Client: A tryptophan sits in a loop at the site I am studying, on a DUF4287 domain-containing protein from Burkholderiales.

The target's sequence is: MTFEAYIKTIREKTGKGPLEFFDEAVAAGALLPGTKTMQFVDWLKARSGLGHGHAMAVWEAFKREGWVPLQAGGRDASKTASKTKGGRA

The starting minibinder, 91 residues long, is: SPKLQEEQSKIFKMIDSAIDLIERGHGKTKAEVIEDVETYYTISLVFLKRKEKAVAEGKEKGVTKEDIRNRERIRKGLKKLKKMLDEFKAQ

A model of the two together, with the target as the first chain:
Amino acid sequence: MTFEAYIKTIREKTGKGPLEFFDEAVAAGALLPGTKTMQFVDWLKARSGLGHGHAMAVWEAFKREGWVPLQAGGRDASKTASKTKGGRA
Amino acid sequence: SPKLQEEQSKIFKMIDSAIDLIERGHGKTKAEVIEDVETYYTISLVFLKRKEKAVAEGKEKGVTKEDIRNRERIRKGLKKLKKMLDEFKAQ
Repeated sequence: MTFEAYIKTIREKTGKGPLEFFDEAVAAGALLPGTKTMQFVDWLKARSGLGHGHAMAVWEAFKREGWVPLQAGGRDASKTASKTKGGRA
Repeated sequence: SPKLQEEQSKIFKMIDSAIDLIERGHGKTKAEVIEDVETYYTISLVFLKRKEKAVAEGKEKGVTKEDIRNRERIRKGLKKLKKMLDEFKAQ
């Protein structure tokens, strides 16, 4: 499924796009330095009912738009061990 | 509005945290401080630009004079933070 198809499905399912989710994440304190990709994804899944792939697409949208730094979601963690140093939201 | 006030309060805290990181470091390397400050800065700037665009397009409702004043304080804080970050990088 293409990125654009993910975003279309997200809007159909939730009535929201990346813009709305960004504002919600700010209000909830879910966007902070050191927030790992999977911490954000888990938060969004719980809030929205989106599946894993769709929640990942929201994060990708933030990165593509420049709304978070390109390295956001992890500093030195391996892609299979996405943990935080006690800062999990 | 209460929602906008909460959002703007979170943004103030991010800016303050970023300034504090530059000034105190909190045991982080220079590179770690820069990365964290850039994250705070980017999130805060995007928030401000999104809200300013919404007002210009007539799409934002329930915005009080206090909300506008707080948004101006955010803008001033971001200008200060950007200057501090640039100076920190140049050290």

How do they meet?

Consultant: Every structure and binding outcome here is a computer prediction, with nothing measured at the bench. That tryptophan, target Trp67, forms a nonpolar surface with helical Phe22 and loop residues Leu31, Pro33, Val68 and Pro69. The binder's second helix lies across it, while its first helix meets target Val26 and Ala27. Each candidate is built on and compared with the baseline, the best design so far.

Client: What does Glu38Ile do?

Consultant: It is predicted to weaken binding. Binder Glu38, on the second helix, only grazes target Pro69, and the candidate cannot be placed reliably, so the contacts do not explain the loss.

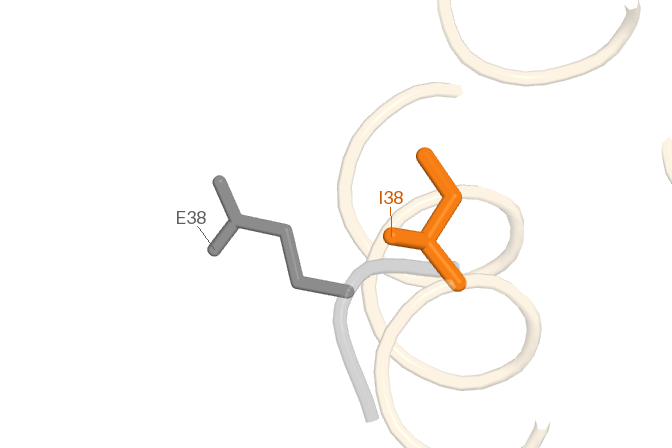
Glu38Ile is overlaid on the baseline pose, old side chain gray and new orange, with no target residue (blue in other close-ups) near enough to draw. Each close-up shows one of several predicted models, with close polar atoms joined by dashes; the text follows the consensus of the predictions, so the two can differ.

Client: And Lys10Leu, on the first helix?

Consultant: Predicted binding weakens. Binder Lys10 rests against target Ala27, and where leucine would sit is uncertain. Lysine may suit this spot by offering a nonpolar stem with a water-friendly tip.

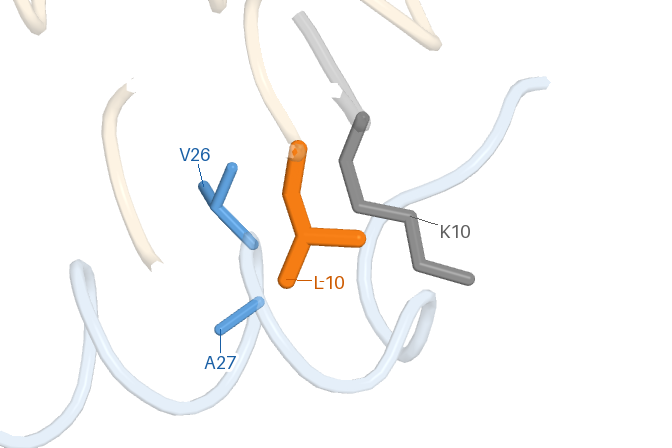
Lys10Leu is shown with target Val26 and Ala27.

Client: How does Ile43Tyr fare?

Consultant: It is expected to weaken binding. Binder Ile43, midway along the second helix, nestles against target Phe22 and Leu31. No dependable complex emerges with tyrosine, whose ring and hydroxyl may be too much for that space.

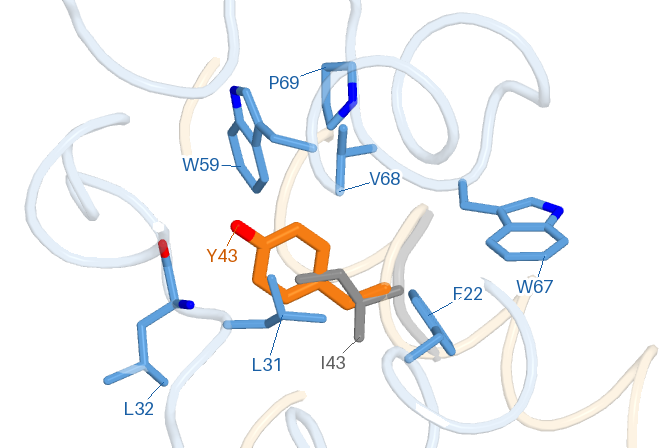
Ile43Tyr is overlaid on the baseline pose among target residues including Phe22, Leu31 and Trp67.

Client: What about Asp36Phe + Glu38Ser?

Consultant: The pair is predicted to weaken binding. Binder Asp36, on the second helix, touches target Pro33 and forms a salt bridge with Arg75, which phenylalanine cannot do. The new arrangement is uncertain, though, and serine at the peripheral position 38 may share the blame.

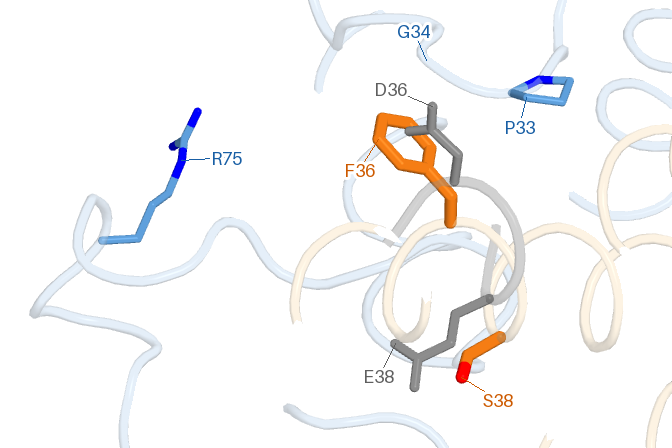
Asp36Phe + Glu38Ser appears with target Pro33, Gly34 and Arg75.

Client: And Glu7Asn + Lys51Glu?

Consultant: Together they weaken modelled binding. Binder Glu7, on the first helix, touches target Ala27, while Lys51, on the second, pairs with target Asp23. Glutamate at 51 could turn that attraction into repulsion, but with two changes and no trustworthy structure, this is an inference.

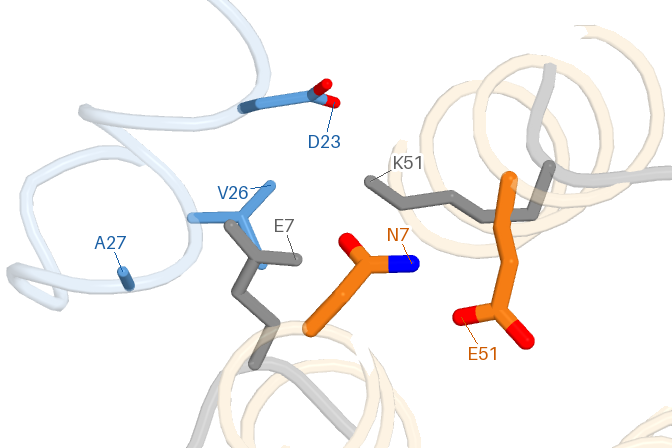
Glu7Asn + Lys51Glu is overlaid on the baseline pose near target Asp23, Val26 and Ala27.

Client: What happens with Ile11Ala?

Consultant: Binding is predicted to weaken. Binder Ile11 leans from the first helix onto target Val26. Alanine is probably too short to cover that valine, although its placement is unresolved.

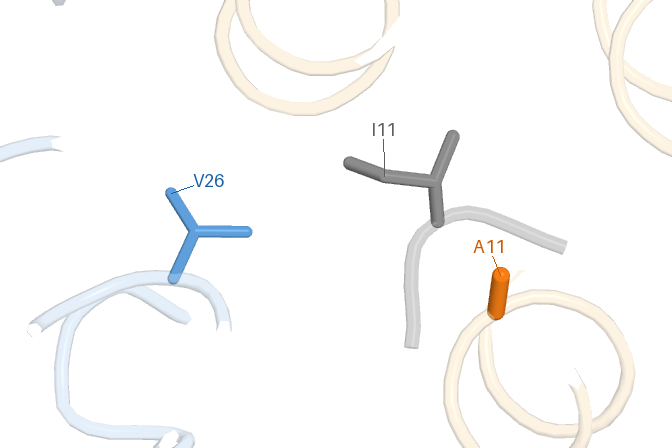
Ile11Ala is shown beside target Val26.

Client: And Glu35Leu?

Consultant: The prediction is weaker binding. Binder Glu35, on the second helix, makes a salt bridge with target Arg75. The candidate has no reliable fit, possibly because uncharged leucine gives up that attraction.

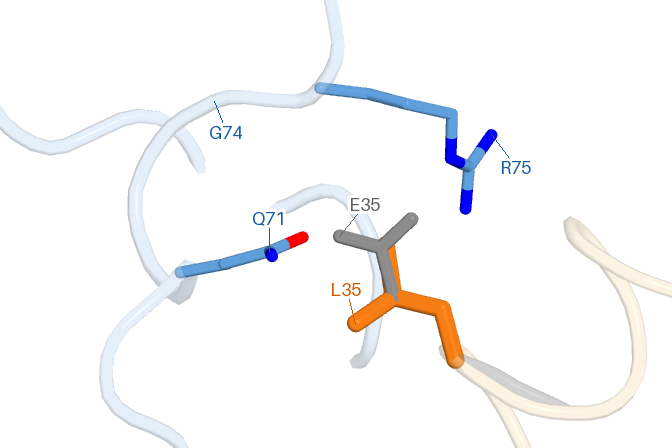
Glu35Leu is overlaid on the baseline pose with target Gln71, Gly74 and Arg75.

Client: How about Glu7Met + Ile43Met?

Consultant: This is computed to weaken binding. The original residues meet target Ala27 and the Phe22 and Leu31 patch, respectively, and neither methionine can be located with confidence. A longer, floppier chain may fit position 43 poorly, but its effect is not isolated.

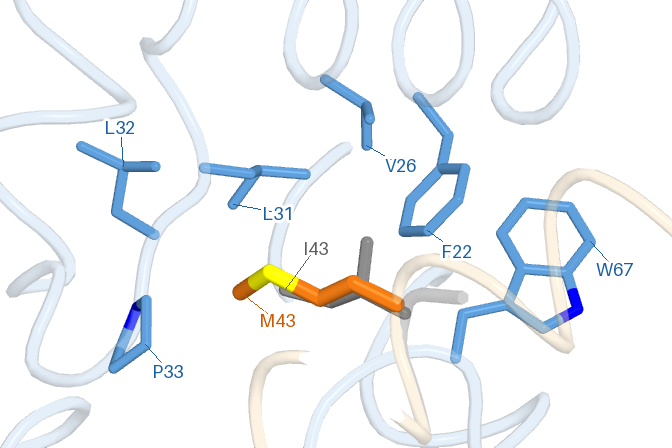
Ile43Met appears with target residues including Phe22, Leu31 and Trp67.

Client: What does Ile11Tyr give?

Consultant: It weakens predicted binding, and leaves no clear picture of what replaces the contact with target Val26. Since alanine also loses ground, this position seems to prefer a medium-sized aliphatic side chain.

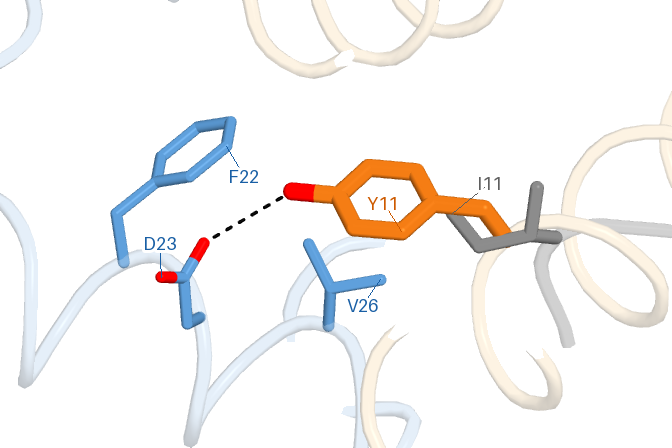
Ile11Tyr is shown with target Phe22, Asp23 and Val26.

Client: And Tyr40Trp?

Consultant: That is predicted to weaken binding, so the starting design is still the baseline. Binder Tyr40, on the second helix, lies against target Pro33. Tryptophan's broader ring may be awkward beside that loop, though the modelled complex is too uncertain to tell.

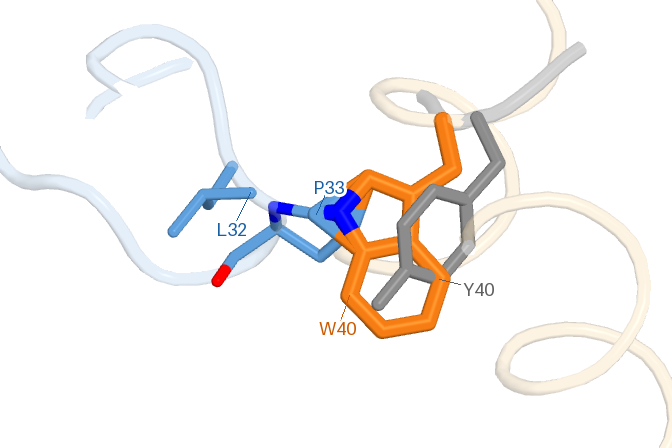
Tyr40Trp appears beside target Leu32 and Pro33.

Client: What about Arg50Asn?

Consultant: It is predicted to strengthen binding greatly, and becomes the baseline. Both side chains touch target Leu19 from the binder's second helix, so the contacts alone do not explain the gain. Perhaps compact, neutral asparagine is easier to accommodate there than long, charged arginine.

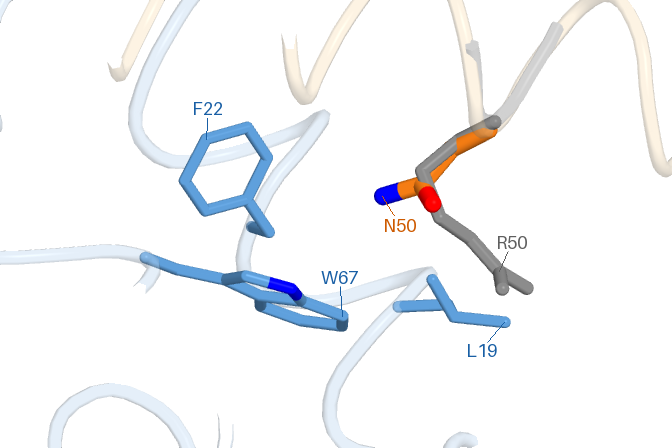
Arg50Asn is shown with target Leu19, Phe22 and Trp67, the old binder overlaid on the new pose.

Client: How does Ile43Val fare?

Consultant: Predicted binding strengthens, and Val43 joins Asn50 in the baseline. Valine keeps the contacts with target Phe22 and Leu31. Meanwhile, binder Thr42 regains its starting contacts with target Val68 and Pro69, and binder Asn50 reaches target Trp67. Removing one carbon may let the helix settle closer, which would also fit the losses in the tyrosine and methionine candidates.

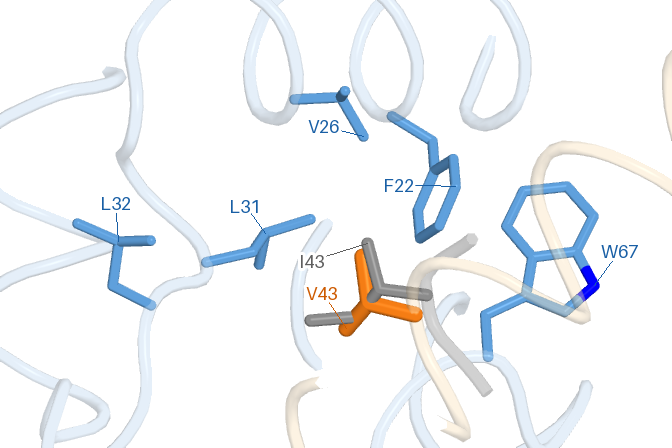
Ile43Val appears among target residues including Phe22, Leu31 and Trp67.

Client: And Asn50Phe?

Consultant: It is predicted to weaken binding sharply, so asparagine stays. Binder Asn50 sits against target Leu19 and Trp67, whereas phenylalanine yields no convincing complex. Despite those nonpolar neighbours, both arginine and phenylalanine do far worse than asparagine, suggesting limited room or a need for its amide.

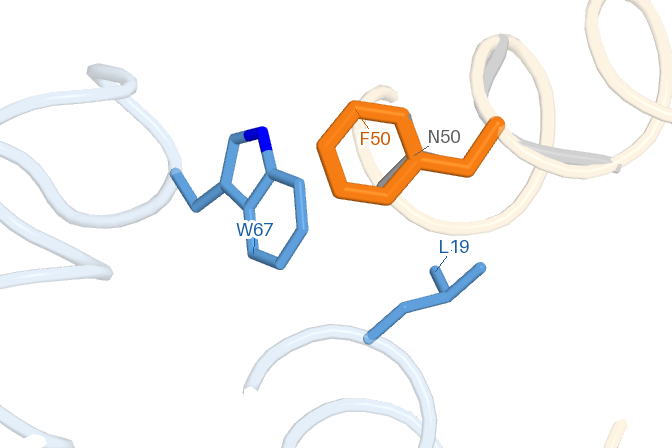
Asn50Phe is overlaid on the baseline pose beside target Leu19 and Trp67.

Client: What does Tyr40Val do?

Consultant: Predicted binding is essentially unchanged, and the baseline keeps tyrosine. Valine touches target Pro33 just as tyrosine does. The contact apparently needs no aromatic ring, even though a larger one is unwelcome.

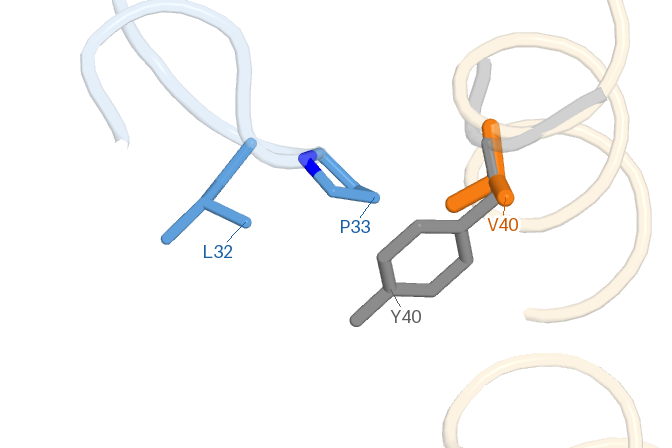
Tyr40Val is shown with target Leu32 and Pro33.

Client: And Glu6Phe + Val46Ala?

Consultant: The pair is predicted to strengthen binding, and both enter the baseline. On the binder's first helix, Glu6 hardly reaches target Ala27, while Phe6 rests on it. On the second, Ala46 keeps valine's contacts with target Phe22 and Trp67. Added nonpolar cover, a closer fit against those rings, or both could be responsible.

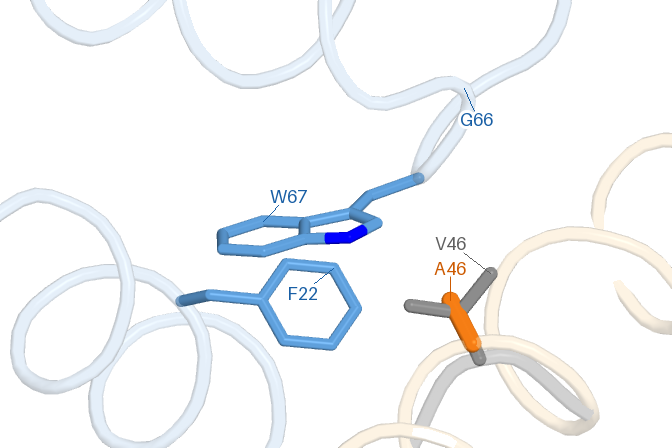
Val46Ala appears with target Phe22, Gly66 and Trp67.

Client: How about Thr39Ile?

Consultant: Computed binding holds level, so threonine remains. Either residue, on the binder's second helix, contacts target Pro33 and Pro69, suggesting the hydroxyl is dispensable. Binder Glu38 gains a hydrogen bond to target Gln71, without evident benefit.

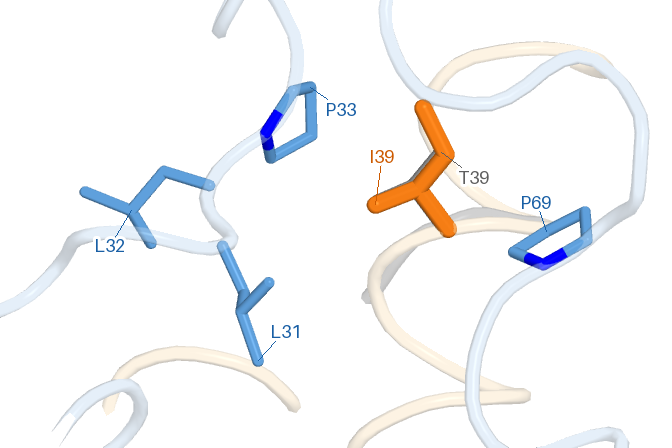
Thr39Ile is shown with target Leu31, Leu32, Pro33 and Pro69.

Client: What happens with Glu7Leu + Gln8Met?

Consultant: Binding is expected to stay about the same, and neither change is kept. In this baseline, binder Glu7 lies near the similarly negative target Asp23. Leucine removes that pairing and touches target Asp23, Val26 and Ala27, while its first-helix neighbour at 8 makes no lasting target contact before or after. Better-looking contacts bring no net gain here.

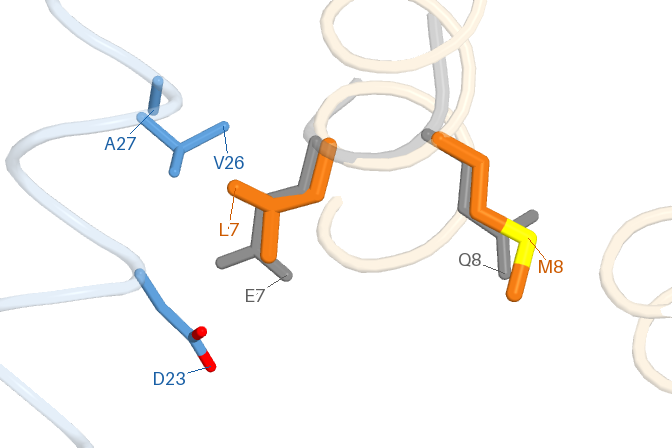
Glu7Leu + Gln8Met appears with target Asp23, Val26 and Ala27.

Client: Which design ranks highest overall?

Consultant: The one carrying Glu6Phe + Ile43Val + Val46Ala + Arg50Asn, which is predicted to bind far more strongly than the start and has a confidently modelled interface.

Its sequence is: SPKLQFEQSKIFKMIDSAIDLIERGHGKTKAEVIEDVETYYTVSLAFLKNKEKAVAEGKEKGVTKEDIRNRERIRKGLKKLKKMLDEFKAQ

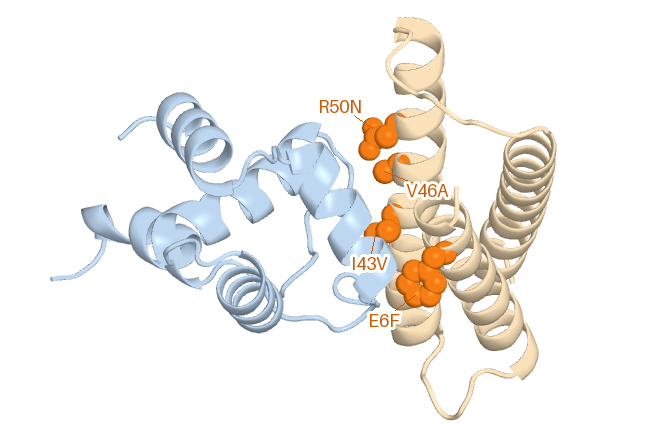
The whole final complex shows the target in pale blue and the binder in pale orange, with side chains that differ from the start as orange spheres.

Client: So what does this target want from a binder?

Consultant: The predictions favor compact side chains where the binder's second helix crosses the target's aromatic patch: Val43 against target Phe22 and Leu31, and Ala46 against Phe22 and Trp67. Binder Asn50, the source of the largest gain, touches target Leu19 and, in the final model, hydrogen-bonds to Trp67. Binder positions 39, 40 and 42 cover the target's loop prolines, with isoleucine tolerated at 39 and valine at 40.

Around that centre, they favor binder Ile11 on target Val26, Lys10 and Phe6 on target Ala27, and a positive Lys51 opposite target Asp23. Phe6 and Ala46 are supported only as a pair, and the case for Lys51 also rests on a double change. Keeping binder Glu35, Asp36 and Glu38 looks prudent, although the salt bridges to target Arg75 are absent from the final model.

The predictions argue against bulky residues at binder positions 43 and 50, tryptophan at 40, alanine or tyrosine at 11, and swapping the charges at 10, 35 or 38 for greasy side chains.